Designing a minibinder for a YbaB/EbfC family protein

The starting design is an 86-residue minibinder that lays two helices against a mostly helical site on its target, the YbaB/EbfC family nucleoid-associated protein from an Omnitrophica bacterium.

Target: MLDKLKNIFEAQKKMNEVKKGLEGICIDHEAAGGKIKISMTGTQRVVSFEIDSEFLQPEKKEKLQKELVSCVNGAADKVQRVAAEKLKSTMGDLKIPGF

Starting design: SEEEEEEEEEEEEEEAAEEIEALERKMEVLEEQLKEVYELLQRPPPGNPAKLTKMLIKFIDQMQEMYDQLEKKYAELIEIEERREQ

This is the structural model for those sequences.
């Protein structure tokens, strides 16, 4: 009985840790050789962009659009990998099968 | 009567144990849902990968609520058992 209560306390601590870890995910990602940068949260909200001034010319419009699509999609993929790693680590520490 | 008090304590203990089992079954369902989201995070389906992190946080919140209830019920069961030993 007390062993179960101790396991529950440990699980509560681990659940709080993973929740804070997931809520605190903020990743930086680069495209176009570092000339386009994005910051994205764990819920895939874009926080900011940094775009090199070379893309602010009219003739660069098509290239910029392609690089932005790549940048956003790459950042979203990175967020998913980071979230999966945090979940796997926490659930593994709790010895939940399949993680 | 002494017999009635013993029966009441047995019923109270059985009810707490039943509630714990129900909570544990709900926890198993949440664990399975977490495994499904984890698999989606590794191999996203075609189209918009959805807001998987938001789903994950939602399931973690539900698990935290279930652990809080489990803590209360186990503490309740321990208290019942301590009364019966006196």
């Amino acid at each position: 009985m007390l062993d179960k209560l101790k396991n529950i306390f440990e699980a509560q601590k681990k659940m709080n840790e993973v929740k804070k870890g997931l809520e605190g995910i903020c990743i930086d990602h680069e495209a176009a050789g570092g000339k386009i940068k994005i910051s994205m949260t764990g819920t895939q909200r874009v926080v900011s962009f940094e775009i090199d001034s070379e893309f602010l010319q009219p003739e660069k419009k098509e290239k910029l659009q392609k690089e932005l699509v790549s940048c956003v999609n790459g950042a979203a993929d990175k967020v998913q990998r980071v979230a999966a790693e945090k979940l796997k680590s926490t659930m593994g520490d709790l010895k939940i099968p399949g993680f | 009567s002494e017999e009635e008090e013993e029966e009441e304590e047995e019923e109270e203990e059985e009810e707490a144990a039943e509630e714990i089992e129900a909570l544990e079954r709900k926890m198993e369902v949440l664990e399975e849902q977490l495994k499904e989201v984890y698999e989606l995070l590794q191999r996203p389906p075609p189209g918009n990968p959805a807001k998987l992190t938001k789903m994950l946080i939602k399931f973690i919140d539900q698990m935290q609520e279930m652990y809080d209830q489990l803590e209360k019920k186990y503490a309740e069961l321990i208290e019942i058992e301590e009364r019966r030993e006196q």

The binder's first helix meets the target from Q80 to F99. Its second runs along target residues M1 to E23 and reaches the loop at G42 and T43. All structures and outcomes here are computed, and none has been checked by experiment. Each variant is made from and compared with the best design so far, called the reference.

1. Binder M63, in the second helix, rests against target M15. What does M63I do? Prediction: It is predicted to impair binding greatly, and no reliable bound arrangement emerges. Isoleucine branches near the backbone and may fit poorly where flexible methionine can adapt.

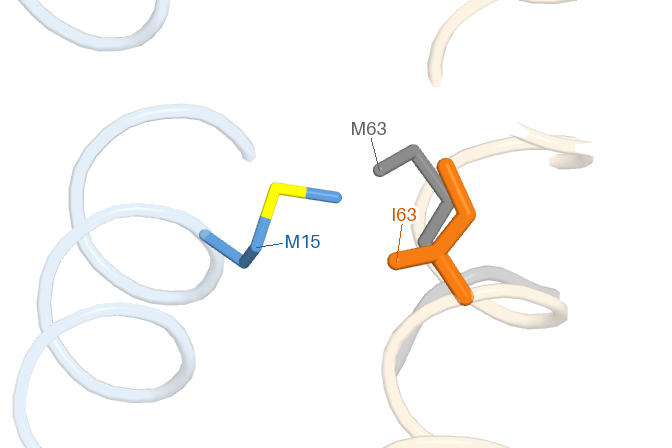
M63I beside target M15, with the old side chain gray, the new one orange and target residues blue. Each close-up shows one of several predicted models, with close polar atoms joined by dashes; the text goes by what most predictions agree on, which may be fewer bonds.

2. In the first helix, binder Y38 touches target A84, L87, K88 and F99. How does Y38L fare? Prediction: Binding is predicted to be severely impaired, with the binder's placement uncertain. Leucine is hydrophobic, but probably cannot span the patch that the aromatic ring covers.

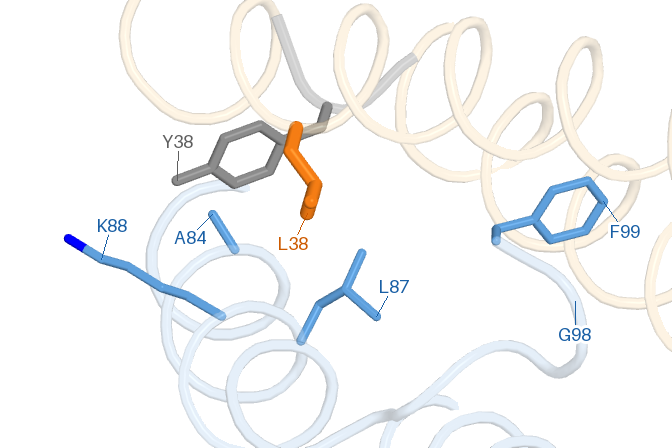
Y38L with target A84, L87, K88 and F99.

3. What follows from I60Q, where the second helix meets target M15, V18 and K19? Prediction: This replacement is predicted to impair binding sharply, leaving no dependable model of the complex. A polar amide likely suits this largely nonpolar surface poorly.

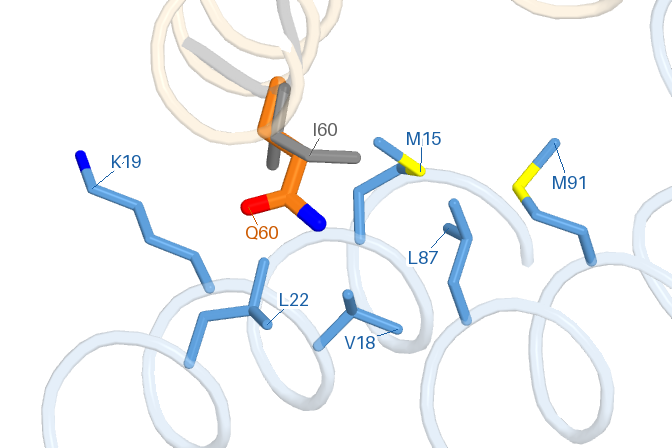
I60Q among target M15, V18, K19 and L22.

4. Binder L41, in the first helix, lies against target Q80, A83 and A84. What is the effect of L41E? Prediction: A large impairment of binding is predicted, and the new contacts cannot be trusted. Pressing a negative charge against two alanines may cost it water without supplying a partner.

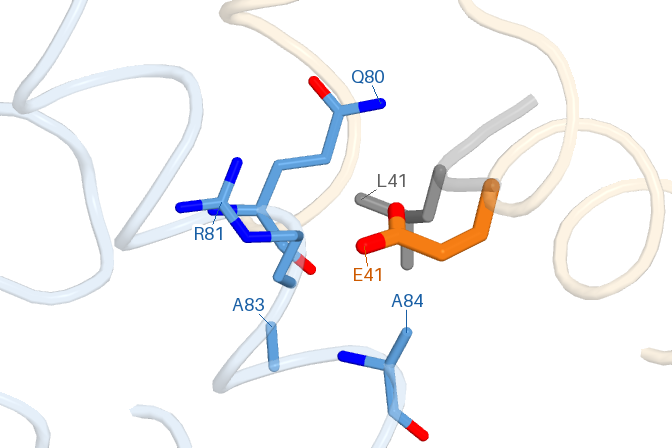
L41E near target Q80, R81, A83 and A84.

5. Binder K35 touches target G98 and F99, binder Y38 covers the patch around target L87, and binder I57 meets target L22 and E23. What about K35E+Y38E+I57Q? Prediction: Together they are predicted to impair binding greatly, with no convincing fit. Losing nonpolar surface on both helices is a plausible cause, though the blame cannot be divided.

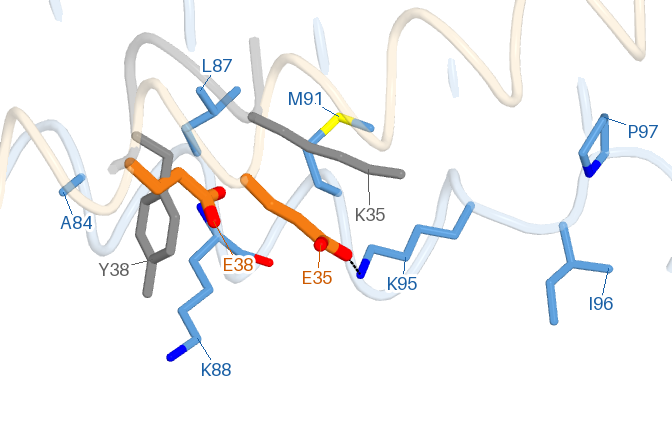
Y38E and K35E with target A84, L87, K88 and I96.

6. What does K35E do alone, where the first helix meets target G98 and F99? Prediction: It is predicted to impair binding. E35 makes no lasting contact, and binder L41 and K54 lose target A83 and T43, respectively, although binder P49 gains a backbone hydrogen bond to target Q44. Lysine's longer chain probably reaches the target's tail more easily.

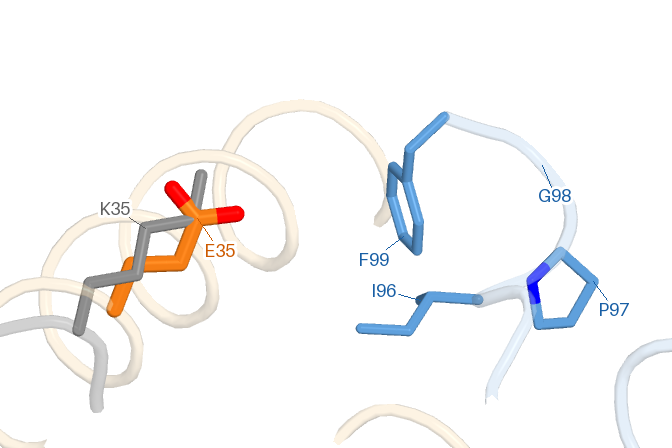
K35E beside target I96, P97, G98 and F99.

7. How does L41F behave where leucine touches target Q80, A83 and A84? Prediction: Phenylalanine is predicted to impair binding severely, and the binder cannot be placed with confidence. The rigid ring may be too bulky here, despite being hydrophobic.

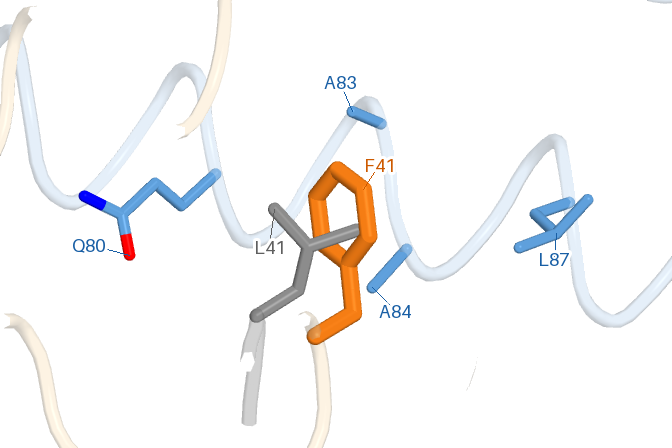
L41F laid onto the earlier design's pose, with target Q80, A83, A84 and L87.

8. Binder L34 contacts target M91, binder Y38 the patch around target L87, and binder Q64 target M15. What comes of L34K+Y38T+Q64I? Prediction: The combination is predicted to impair binding. K34 only grazes M91 and T38 has no stable partner, while I64 reaches target M15, N16 and K19. Losses along the first helix seem to outweigh the gains elsewhere.

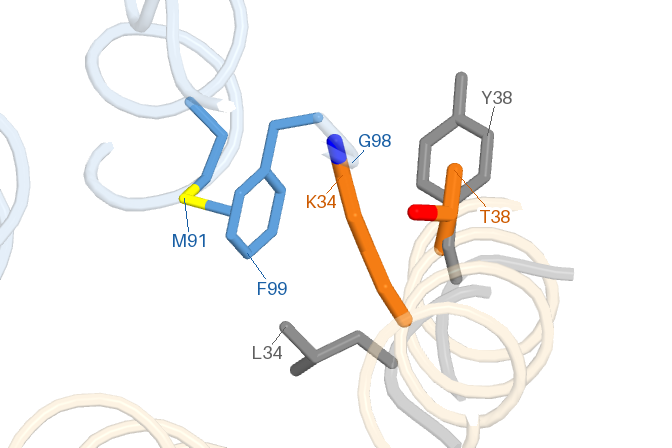
L34K and Y38T near target M91, G98 and F99, with the old binder laid onto the new pose.

9. Binder D68, in the second helix, hydrogen-bonds to target Q12. What happens with D68N? Prediction: It is predicted to improve binding, and this variant becomes the reference. N68 keeps the hydrogen bond, and binder P44 gains contact with target Q80. A neutral amide may be easier to shield from water than a charge, but the local contacts do not explain the gain.

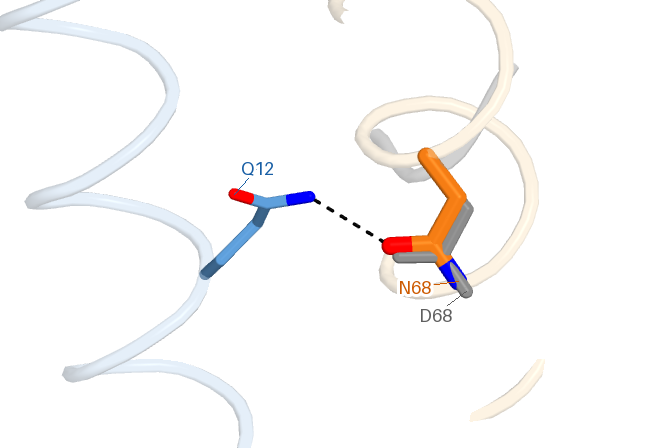
D68N beside target Q12.

10. Binder Y38 covers the patch around target L87, binder A50 touches target Q44, and binder D61 forms a salt bridge with target K19. How does Y38D+A50T+D61Q fare? Prediction: Greatly impaired binding is predicted, without a trustworthy complex. Removing both the ring and the bridging charge could explain it, though neither is isolated here.

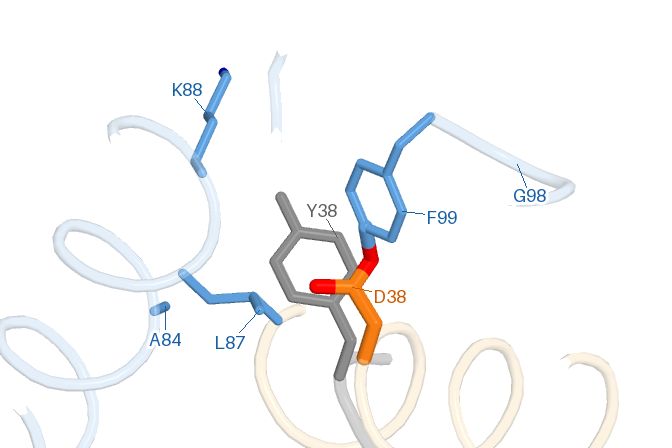
Y38D with target A84, L87, K88 and F99.

11. Binder Y38 sits by target L87, binder I60 by target V18, and binder E71 touches target F9 and hydrogen-bonds to Q12. What does Y38N+I60M+E71D do? Prediction: The set is predicted to impair binding heavily, leaving its contacts unresolved. Loss of the ring is again a suspect, but the other replacements may contribute.

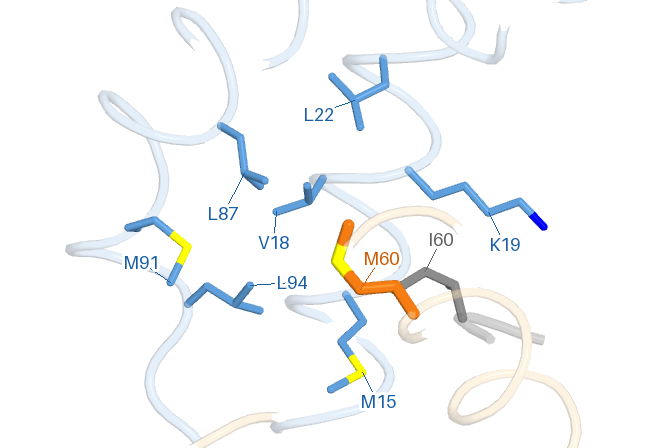
I60M among target M15, V18, K19 and L22.

12. Along the second helix, A50 touches target Q44, Y67 meets target I8, A11 and M15, and L70 brushes target I8. What results from A50F+Y67L+L70M? Prediction: Binding is predicted to improve, so all three join N68 in the reference. F50 adds target A76, L67 contacts target I8, A11 and Q12, and M70 settles against I8. Better packing may outweigh the lost hydrogen bond from binder T53 to target G42, but no single replacement can take the credit.

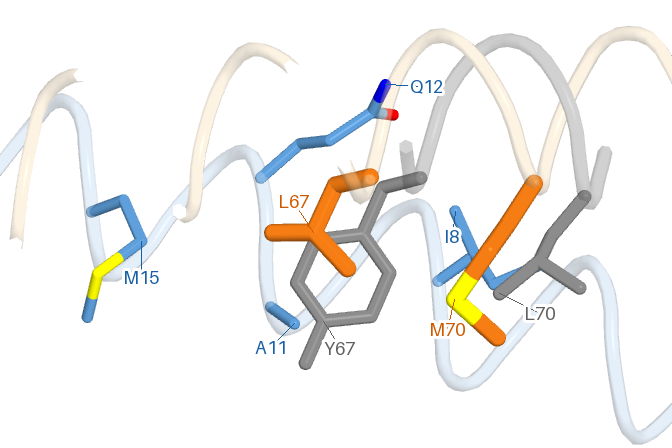
Y67L and L70M with target I8, A11, Q12 and M15.

13. Binder E31, in the first helix, leans on target I96. What is the effect of E31Q? Prediction: Predicted binding is about the same, and the reference keeps E31. Q31 still touches I96, suggesting that this contact does not depend on charge.

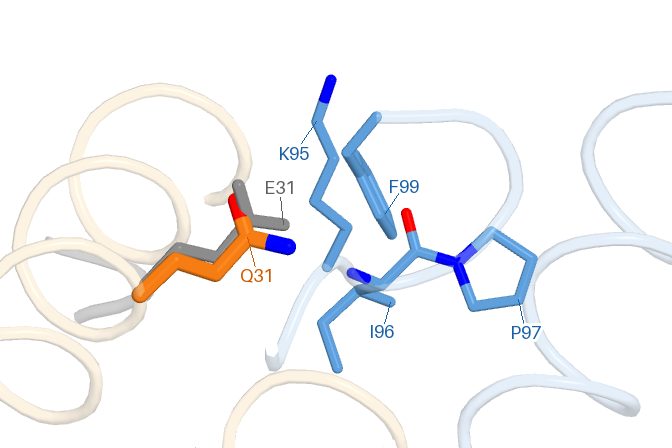
E31Q near target K95, I96, P97 and F99.

14. What happens with L67S, where leucine contacts target I8, A11 and Q12? Prediction: Serine is predicted to impair binding greatly. It retains only Q12, and binder E71 loses its hydrogen bond to that residue. A small polar side chain probably leaves I8 and A11 poorly covered.

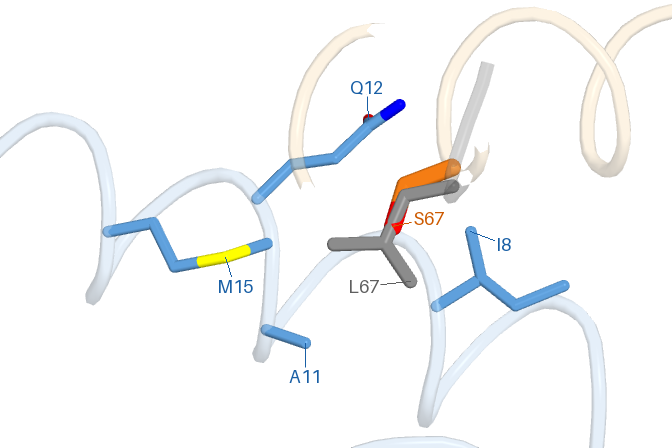
L67S with target I8, A11, Q12 and M15.

15. Binder E24 forms a salt bridge with target K4, binder L41 touches target Q80 and A84, and binder Y74 meets target M1, K4 and I8. What about E24D+L41T+Y74W? Prediction: This variant is predicted to impair binding. D24 loses the bridge and T41 keeps only A84, while W74 adds target L5. The two shortened side chains may give up more than the larger ring gains.

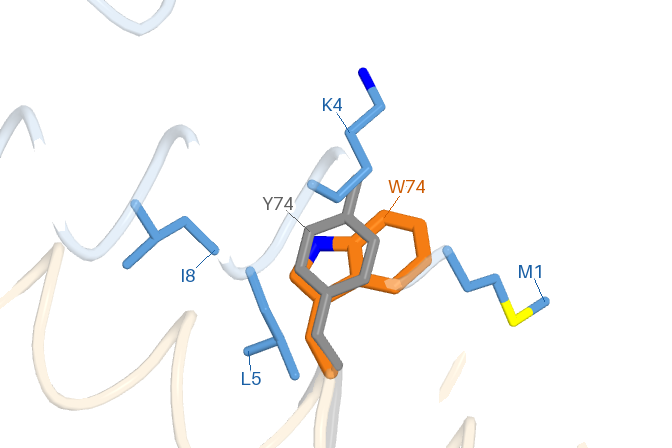
Y74W among target M1, K4, L5 and I8.

16. Binder N68 hydrogen-bonds to target Q12. How does N68S compare? Prediction: Binding is predicted to be essentially unchanged, so N68 stays. S68 hardly reaches Q12, which suggests that shedding aspartate's charge matters more here than keeping the hydrogen bond.

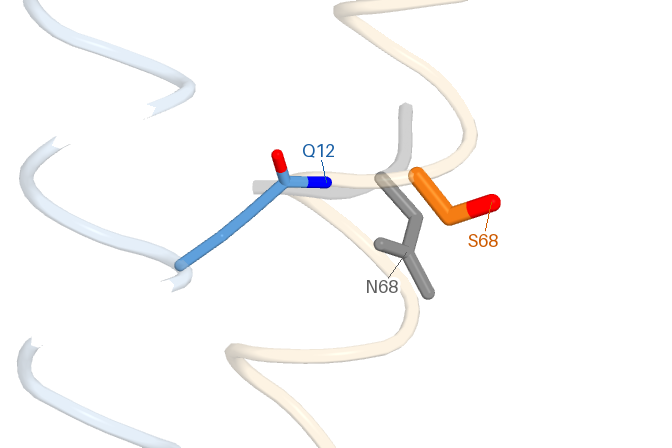
N68S beside target Q12.

17. In the second helix, Q64 touches target M15, L67 target I8, A11 and Q12, and L77 target M1. What follows from Q64R+L67V+L77H? Prediction: The three are predicted to impair binding severely. R64 brings a positive charge close to target K19, V67 loses A11, and H77 lets go of M1. Repulsion and thinner packing may both contribute.

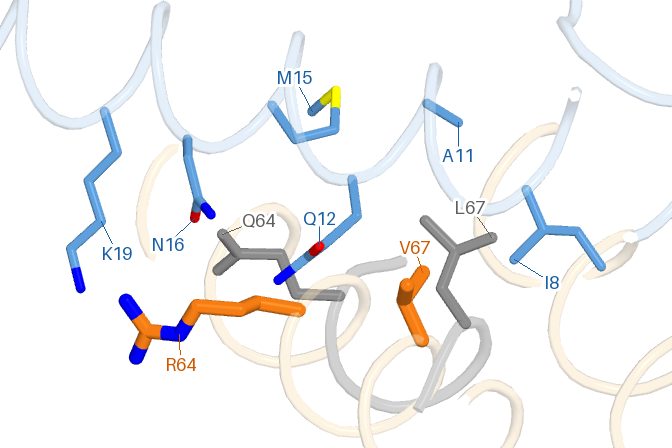
L67V and Q64R with target I8, A11, Q12, M15 and K19.

18. Binder L41 lies against target Q80 and A84. What does L41R do? Prediction: Arginine is predicted to improve binding, and it enters the reference. R41 keeps both contacts and hydrogen-bonds to Q80, while binder E24 and M27 gain contacts along target I96 to G98. Its flexible stem probably packs as leucine does, while its tip donates a hydrogen bond that glutamate and phenylalanine cannot.

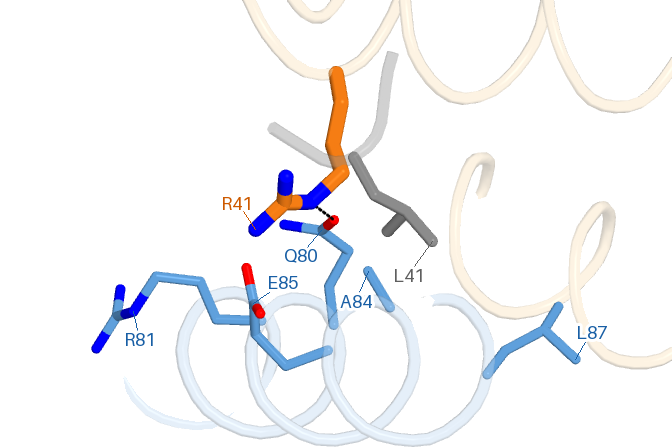
L41R near target Q80, R81, A84 and E85.

The best design carries L41R+A50F+Y67L+D68N+L70M and is predicted to bind far better than the starting design.

Final design: SEEEEEEEEEEEEEEAAEEIEALERKMEVLEEQLKEVYELRQRPPPGNPFKLTKMLIKFIDQMQEMLNQMEKKYAELIEIEERREQ

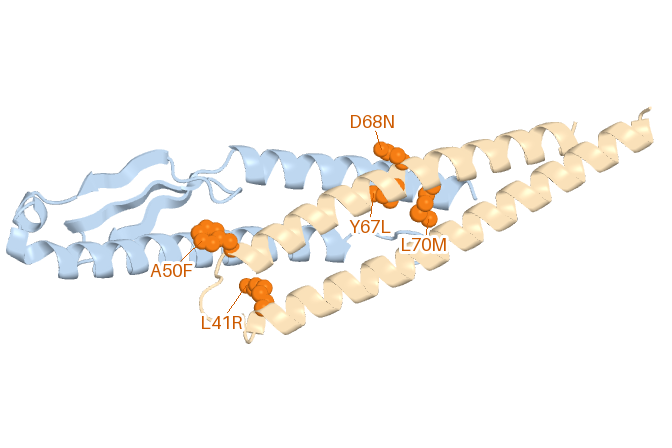
The final complex, with the target pale blue, the binder pale orange and side chains that differ from the start as orange spheres.

The predictions favor a binder that covers the target's nonpolar patches with closely fitting side chains. On the first helix, they favor tyrosine at 38, which in the final model touches target A84 and K88 and hydrogen-bonds to their backbone. Every variant lacking it fares worse. Position 41 suits a long, flexible hydrogen-bond donor facing target Q80, and 35 prefers lysine to glutamate.

On the second helix, they favor isoleucine at 60, methionine at 63 and a sizeable hydrophobic side chain at 67, over target I8 and A11. The gain from F50, L67 and M70 is supported only as a set. A neutral polar residue suits 68. Binder D61 and E71 pair with target K19 and Q12, and binder Y74 covers the target's N-terminal end, though none of the three is varied alone.

The predictions argue against glutamate or a bulky ring at 41, polar replacements at 60 or 67 and, less certainly, a positive charge at 64 beside target K19.